Scientist: The target is glutaredoxin from an unclassified Rhodanobacter, possibly just one domain of the protein.

Target sequence: MTLAHPLLSPQPTDAMHIVVYQSEHCPVCRRVTAELVDVCRQLDAATEVREVLAHLEQAARLGITRPPAVIVDGRLFGQGHGVSTKLRRKWLA

Starting nanobody, numbered sequentially along the chain: QVQLQESGGGLVQAGGSLRLSCAASGTSISSFILGWYRQAPGKEREFVATISSDGVTKYADSVKGRFTISRDNAKNTVYLQMNSLKPEDTAVYYCAVLDYSYGDGGIFKIYWGQGTQVTVSS

In silico complex, binder last:
């Protein structure tokens, strides 16, 4: 019920902005990051992928300890192996 | 305990070169990612370069083409060759050993050196 759910009511001028923090040095992270990029493409979200080792201070401030991590509109949405499934379930299910 | 000791910093004129060294003790670095980071006064510590255990390098855009990271596993040491230095390269440079060994998306541990000052005068 979209009208009864203001948290799910997008505004025409508000593009979803997603930042994925990942590590190229973790093979498990590579698969999940690829899944995240695909989900972000399906959401038509403004998307950025960052290597966590190149952004250590920002990652620390965001609470990132288990890449890959997903930041939605400046806030930590989730991190770890299941984050792509969590993102899909939230916005593509 | 992992201990890191940087050396090779100093004062240099713009356009000059310096080579930083970071010797590790207490563990072998051969399996770790090694890095250099820098912090200018009033700024956050920022990424400069990393080198993976198999030799893959990455650089910040601001230093690409001027700086070269390298490792000598036999000497347990990481280096940063800095050429064509600019005043904006002035900072304390820190070496880092990045222990990224855990299999479920990686909780990693970072060991930092004490830092070495690099000052580039115009």
């Amino acid at each position: 019920m979209t009208l009864a759910h203001p948290l799910l009511s997008p505004q025409p001028t508000d593009a979803m902005h997603i930042v994925v923090y990942q590590s190229e040095h973790c093979p498990v992270c590579r698969r999940v990051t690829a899944e995240l990029v695909d989900v972000c493409r399906q959401l038509d979200a403004a998307t950025e992928v960052r290597e966590v080792l190149a952004h250590l201070e920002q990652a620390a401030r965001l609470g990132i300890t288990r890449p890959p991590a997903v930041i939605v509109d400046g806030r930590l949405f989730g991190q770890g192996h299941g984050v792509s499934t969590k993102l899909r379930r939230k916005w593509l299910a | 305990q992992v201990q890191l000791q940087e050396s090779g910093g100093g004062l240099v004129q713009a356009g000059g070169s310096l080579r930083l060294s970071c010797a590790a003790s207490g563990t072998s670095i051969s399996s770790f990612i090694l890095g250099w980071y820098r912090q200018a006064p009033g700024k956050e510590r920022e990424f400069v370069a990393t080198i993976s255990s198999d030799g893959v390098t990455k650089y910040a855009d601001s230093v690409k083409g001027r700086f070269t990271i390298s490792r000598d596993n036999a000497k347990n040491t990481v280096y940063l060759q800095m050429n064509s230095l600019k005043p904006e390269d002035t900072a304390v440079y820190y070496c880092a050993v990045l222990d990224y060994s855990y299999g479920d998306g990686g909780i990693f541990k970072i060991y930092w050196g004490q830092g070495t000052q690099v000052t580039v005068s115009s």

Colleague: All structures and changes in binding here are computed predictions, not measurements.

Scientist: What does I33L+L98F do to the starting nanobody, our initial template?

Colleague: I33, in CDR1, lies against the target's H25 and L53, and L98, in CDR3, also meets L53. The candidate ranks worse. Both new residues keep those partners, but the binder's F108 loses the target's V52. Extra bulk near L53 may displace neighboring side chains.

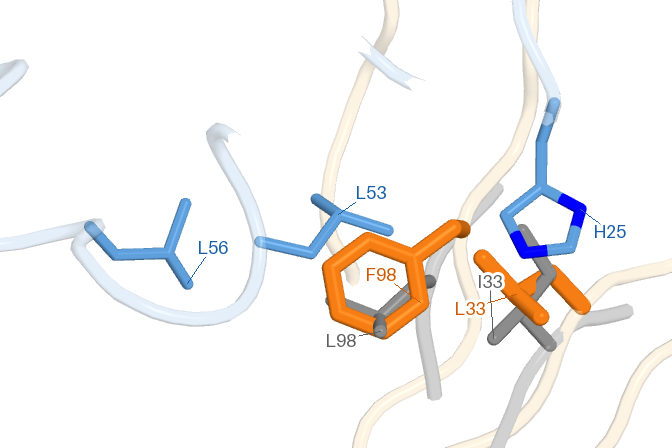
I33L+L98F near target H25, L53 and L56, with old side chains gray, new ones orange and target residues blue. In every panel, a dashed line is a polar contact in that particular model; the text goes by what most predictions agree on, which may be fewer bonds.

Scientist: And I33L+L98I+Y100W, which also replaces the CDR3 tyrosine resting on the target's H25 and C26?

Colleague: The ranking hardly moves, so the template stays. W100 spreads across target S23, H25, C26, P27, L53 and P67, while I98 keeps L53 and L33 lets go of it. Broader coverage brings no net gain in this combination.

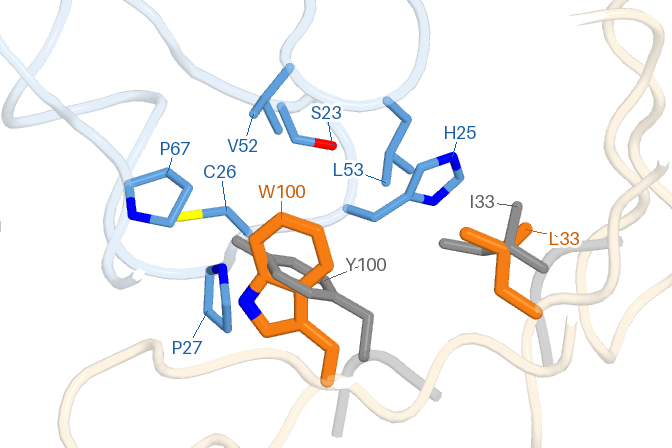
Y100W and I33L beside the target's S23, H25, C26, P27 and L53.

Scientist: How about I33V+F108M?

Colleague: F108, in CDR3, sits on a hydrophobic patch formed by target V52, L53, L56 and P67. This candidate is a better predicted binder and becomes the template. V33 and M108 both give up L53 but keep their other partners, and M108 adds a backbone-to-backbone hydrogen bond with target T65. Flexible methionine may let the loop settle closer, though the smaller valine could contribute too.

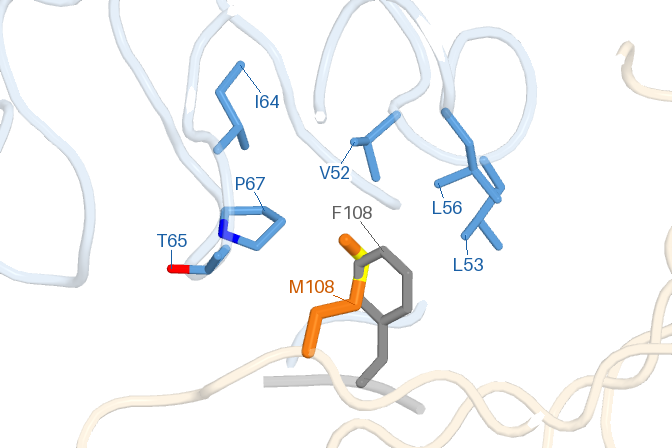
F108M among the target's V52, L53, L56, T65 and P67.

Scientist: What about L98I+I110T, where CDR3's I110 leans on the target's L56?

Colleague: Predicted binding is essentially unchanged, and neither mutation is kept. I98 still meets target L53, while T110 only grazes L56. Either both changes matter little or they offset each other.

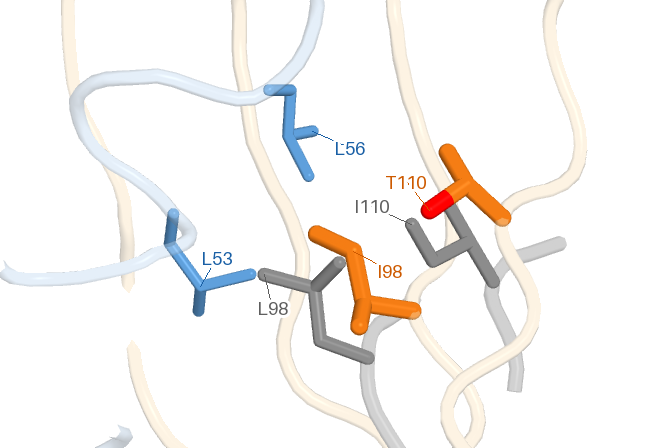
L98I+I110T next to the target's L53 and L56.

Scientist: What happens with L98R+Y100F?

Colleague: In this template, L98 touches target L53, and Y100 contacts S23, H25 and C26 while hydrogen-bonding to S23. The modelled interaction gets weaker. F100 keeps the packing without the hydrogen bond, R98 still reaches L53, and the binder's V33 now touches it too. Placing a charge against that leucine is a plausible cost, but the pair doesn't separate it from the lost hydroxyl.

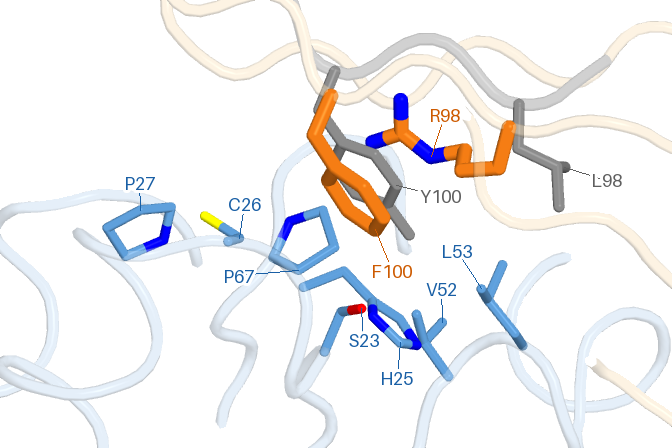
Y100F+L98R with the target's S23, H25, C26 and L53.

Scientist: And Y100R+G105I, replacing that same tyrosine and a CDR3 glycine that brushes the target's R66 and H81?

Colleague: It ranks far worse. R100 retains the bond to target S23 and contact with C26 but loses H25. I105 only skims R66, and the binder's T50 picks up L53. Losing the ring against H25 may hurt, as may forcing a branched residue into a flexible loop position.

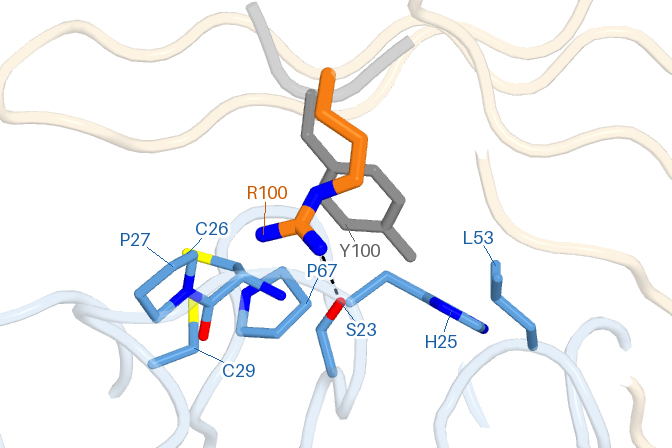
Y100R near the target's S23, H25 and C26.

Scientist: How does Y100F+I110V fare?

Colleague: Y100 has its hydrogen bond to target S23, and I110 rests on L56. This candidate is predicted to bind more tightly, so it is the new template. F100 touches target S23, H25, C26 and now L53, and V110 keeps L56. A wholly nonpolar ring may suit the leucine's surroundings. Since Y100F appears here too, arginine at 98 becomes the likelier culprit in L98R+Y100F.

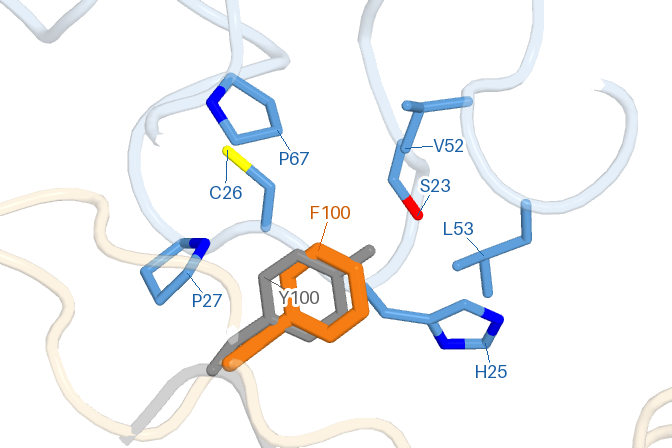
Y100F beside the target's S23, H25, C26 and L53.

Scientist: What does V33I+F100I+I107W do? V33 touches the target's H25, F100 spans S23, H25, C26 and L53, and CDR3's I107 lies along R66.

Colleague: That gives a poorer predicted binder. I100 keeps only target L53, and the binder's Y102 moves onto H25 and C26. I33 regains L53, while W107 makes just glancing contact with T65 and R66. The isoleucine probably cannot cover what the ring did, and the tryptophan adds bulk without a close fit.

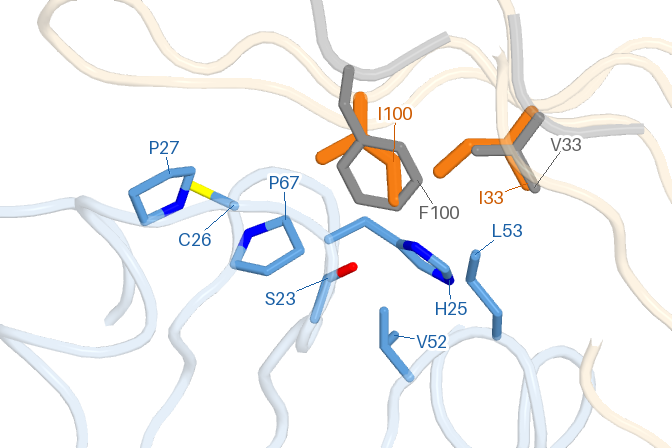
F100I and V33I near the target's S23, H25, C26 and L53.

Scientist: And L98I+Y102P+I107L, all in CDR3?

Colleague: L98 meets target L53, I107 meets R66, and Y102 has no consistent partner. The modelled interaction gets stronger, and all three mutations enter the template. I98 keeps L53, L107 reaches T65 as well as R66, and P102 stays off the target. Leucine may fit that stretch better, and proline may stiffen the loop, but neither is tested alone.

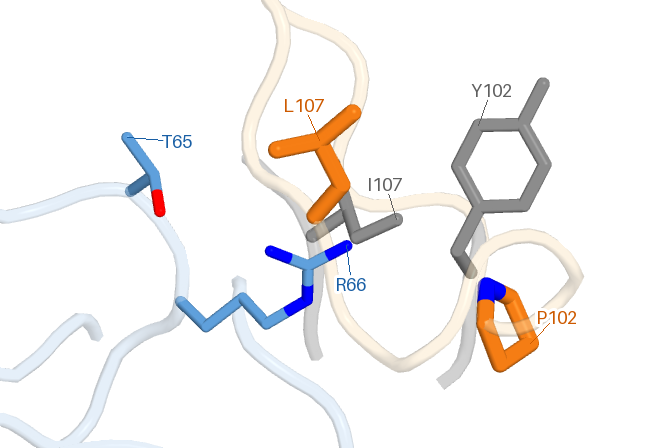
I107L and Y102P, with the target's T65 and R66.

Scientist: What about D54G+D99R, in CDR2 and CDR3? Neither aspartate has a lasting contact with the target.

Colleague: It ranks about level with the template, which stays. The replacements find no steady partner either. The binder's D104 gains a salt bridge and backbone hydrogen bond to target R66, while G105 loses its own bond there, so the loop seems to trade one attachment for another.

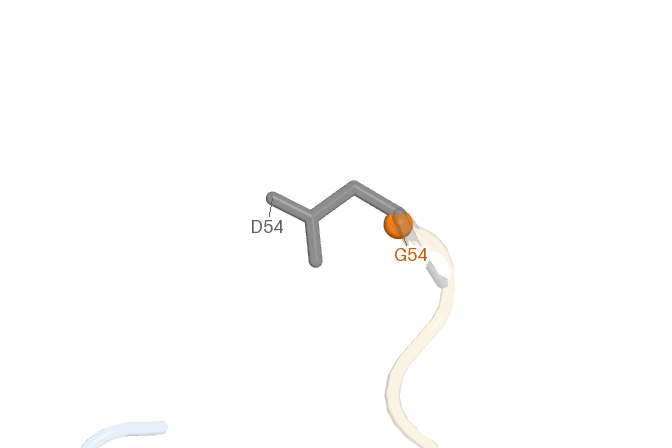
D54G, with no target residue close enough to draw.

Scientist: How does T50P+G105V+M108Y compare?

Colleague: T50, in CDR2, touches target L53, G105's backbone bonds to R66, and M108 covers V52, L56 and P67. The candidate is predicted to bind much more weakly. P50 nearly loses L53, and V105 swaps the R66 bond for contact with H81. Y108 keeps the backbone bond to T65 and adds a hydrogen bond to I64's backbone, but leaves L56. Those losses may outweigh the new bond, and proline could also distort the binder's strand.

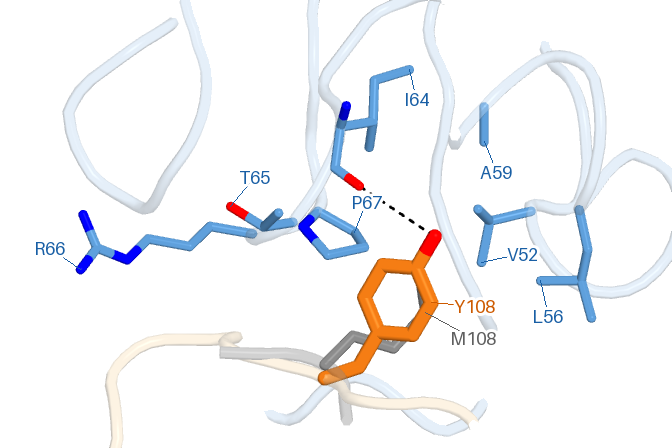
M108Y among the target's V52, L56, I64, T65 and P67.

Scientist: And V33A+G105S+L107S? V33 touches the target's H25, G105 bonds to R66, and L107 lies over T65 and R66.

Colleague: This one ranks worse. A33 still reaches H25, but S105 loses the hydrogen bond and merely brushes target V28, R66 and H81. S107 makes only faint contact with T65 and R66. The serines probably leave CDR3 less firmly seated there.

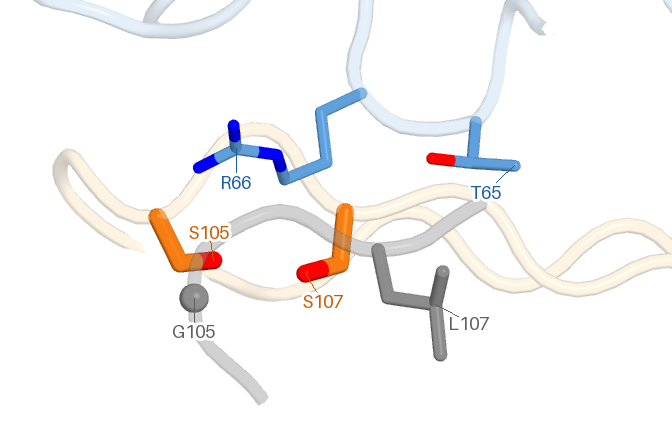
L107S and G105S near the target's T65 and R66.

Scientist: What happens with S52N+F100Y?

Colleague: The binder's S52, in CDR2, only grazes target H25, and F100 reaches from S23, H25 and C26 to L53. Predicted binding weakens. N52 contacts H25 more fully and Y100 bonds to S23, but the ring loses L53, and G105 loses its bond to target R66. The hydroxyl may draw the ring away from the leucine.

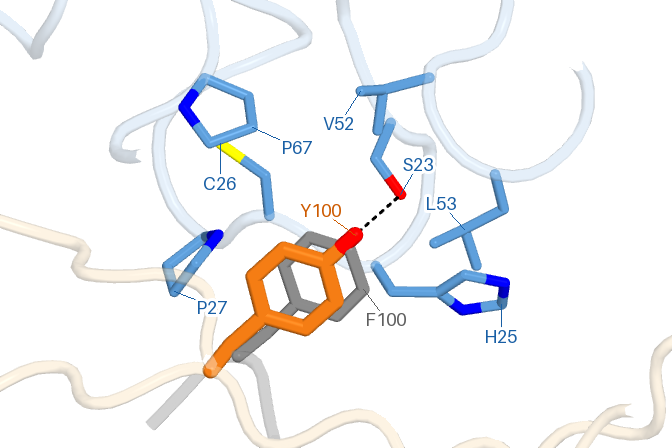
F100Y beside the target's S23, H25, C26 and L53.

Scientist: And I98Q+F100Y, changing two residues that both touch the target's L53?

Colleague: It is a far poorer predicted binder. Q98 stays against L53, but Y100 shifts to target C26, P27 and P67. The binder's G105 loses its R66 bond, and M108 loses target L56. A polar amide in this hydrophobic cluster may unsettle much of CDR3.

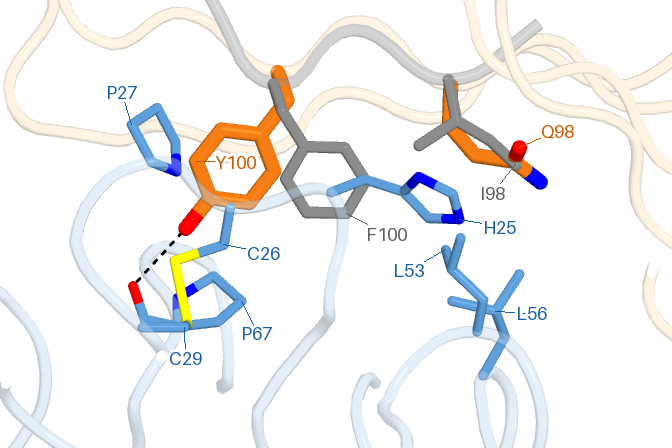
F100Y+I98Q with the target's C26, P27, L53, L56 and P67.

Scientist: What about F100Y+G106A? Beside the same phenylalanine change, it replaces a CDR3 glycine that skims the target's T65, R66 and P67.

Colleague: The modelled interaction weakens. Y100 bonds to target S23 but loses C26 and L53, and A106 stays peripheral. L107 trades its packing against T65 for a backbone bond to it and contact with H81, while M108 leaves L56. Each return to tyrosine gives up L53 and ranks lower, which points toward phenylalanine, though another mutation always comes along.

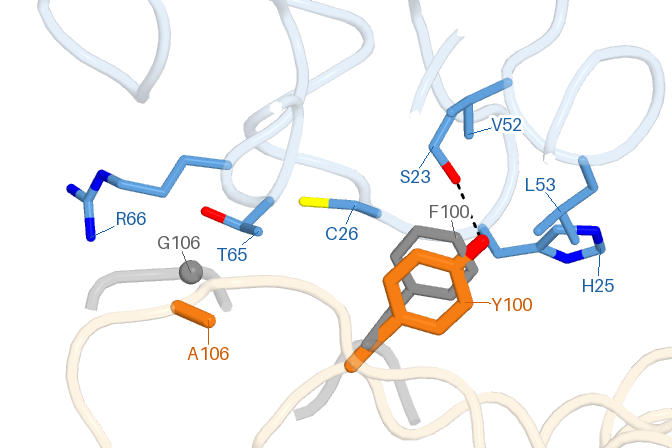
F100Y+G106A near the target's S23, H25, L53, T65 and R66.

Scientist: How does S52R+F100H+L107R fare?

Colleague: S52 lightly touches target H25, F100 links the H25 loop to L53, and L107 covers T65 and R66. The candidate ranks worse. H100 hydrogen-bonds to S23 and H25 but loses C26 and L53, and M108 loses L56. R52 meets H25 yet sits near the target's R30, while R107 lies against its R66. Repulsion between like charges probably adds to the lost packing.

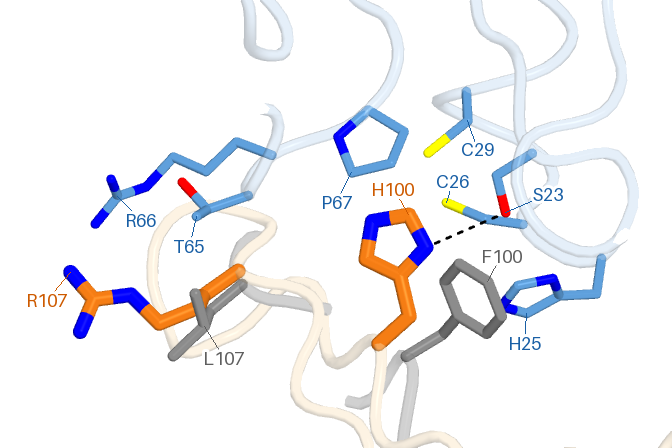
F100H and L107R with the target's S23, H25, C26 and R66.

Scientist: And V33W+D104A, where V33 touches the target's H25 and CDR3's D104 grazes R66?

Colleague: It is predicted to bind far more weakly. W33 contacts H25 and L53, and A104's backbone bonds to R66. However, the binder's F100 loses target C26, G105 loses its R66 bond, and framework R45 loses a salt bridge to target E57. Tryptophan may wedge the surfaces apart, although removing a negative charge near R66 could also cost something.

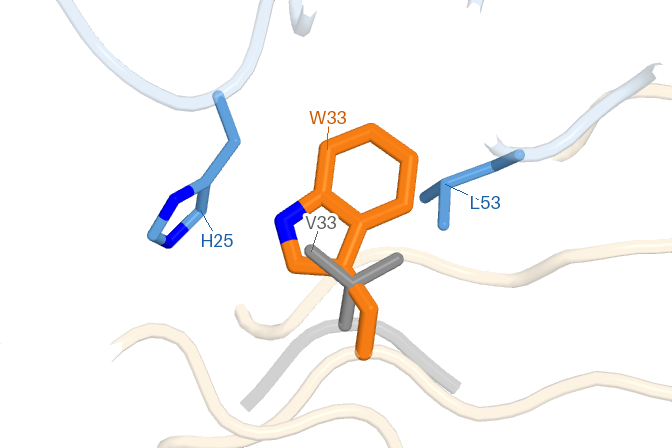
V33W against the target's H25 and L53.

Scientist: What does S52Q+I98Q do?

Colleague: S52 is at the edge of target H25, and I98 rests on L53. The candidate ranks much worse. Q52 contacts H25 and Q98 keeps L53. Among other binder residues, V33 replaces T50 against L53, and D104 replaces G105 in bonding to R66. Both candidates with glutamine at 98 drop sharply, suggesting that a polar group is costly there even when the contact survives.

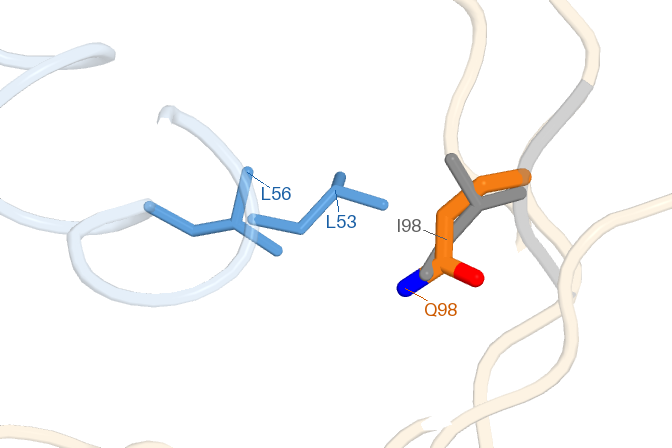
I98Q beside the target's L53 and L56.

Scientist: Which design comes out best overall?

Colleague: The template carrying I33V+L98I+Y100F+Y102P+I107L+F108M+I110V. It ranks far better than the starting nanobody, and its interface is predicted with confidence.

Final sequence: QVQLQESGGGLVQAGGSLRLSCAASGTSISSFVLGWYRQAPGKEREFVATISSDGVTKYADSVKGRFTISRDNAKNTVYLQMNSLKPEDTAVYYCAVIDFSPGDGGLMKVYWGQGTQVTVSS

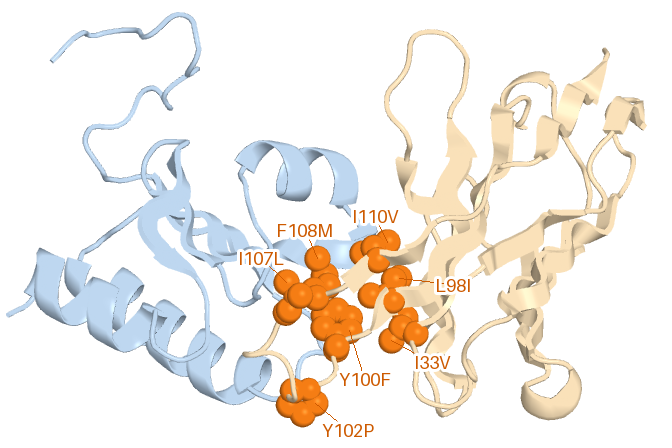
The final complex, target pale blue and binder pale orange, with side chains that differ from the start as orange spheres.

Scientist: So what does this target want from a binder?

Colleague: The predictions favor closely fitted, nonpolar cover for the target's V52, L53, L56 and P67. In the binder, that means a branched aliphatic residue at 98, methionine at 108 with its backbone bonded to target T65, and valine at 110. Phenylalanine at 100 bridges the target's H25 loop and L53, with a compact valine at 33 beside H25. Leucine at 107 covers target T65 and R66, and glycine at 105 offers R66 a backbone bond.

The framework contributes too, though its contacts are never mutated here. Y37 bonds to the backbone of target L53, Y37 and W112 cover L56, and F47 meets A54. Binder E44, R45 and CDR2's K58 form salt bridges with target R61, E57 and E24, respectively.

Because the mutations come in groups, the warnings are inferences. The predictions disfavor polar or charged residues at 98, a very bulky one at 33, losing the ring at 100, replacing G105, and arginines facing the target's R30 or R66. They also give little reward for a new hydrogen bond that comes at the expense of hydrophobic packing.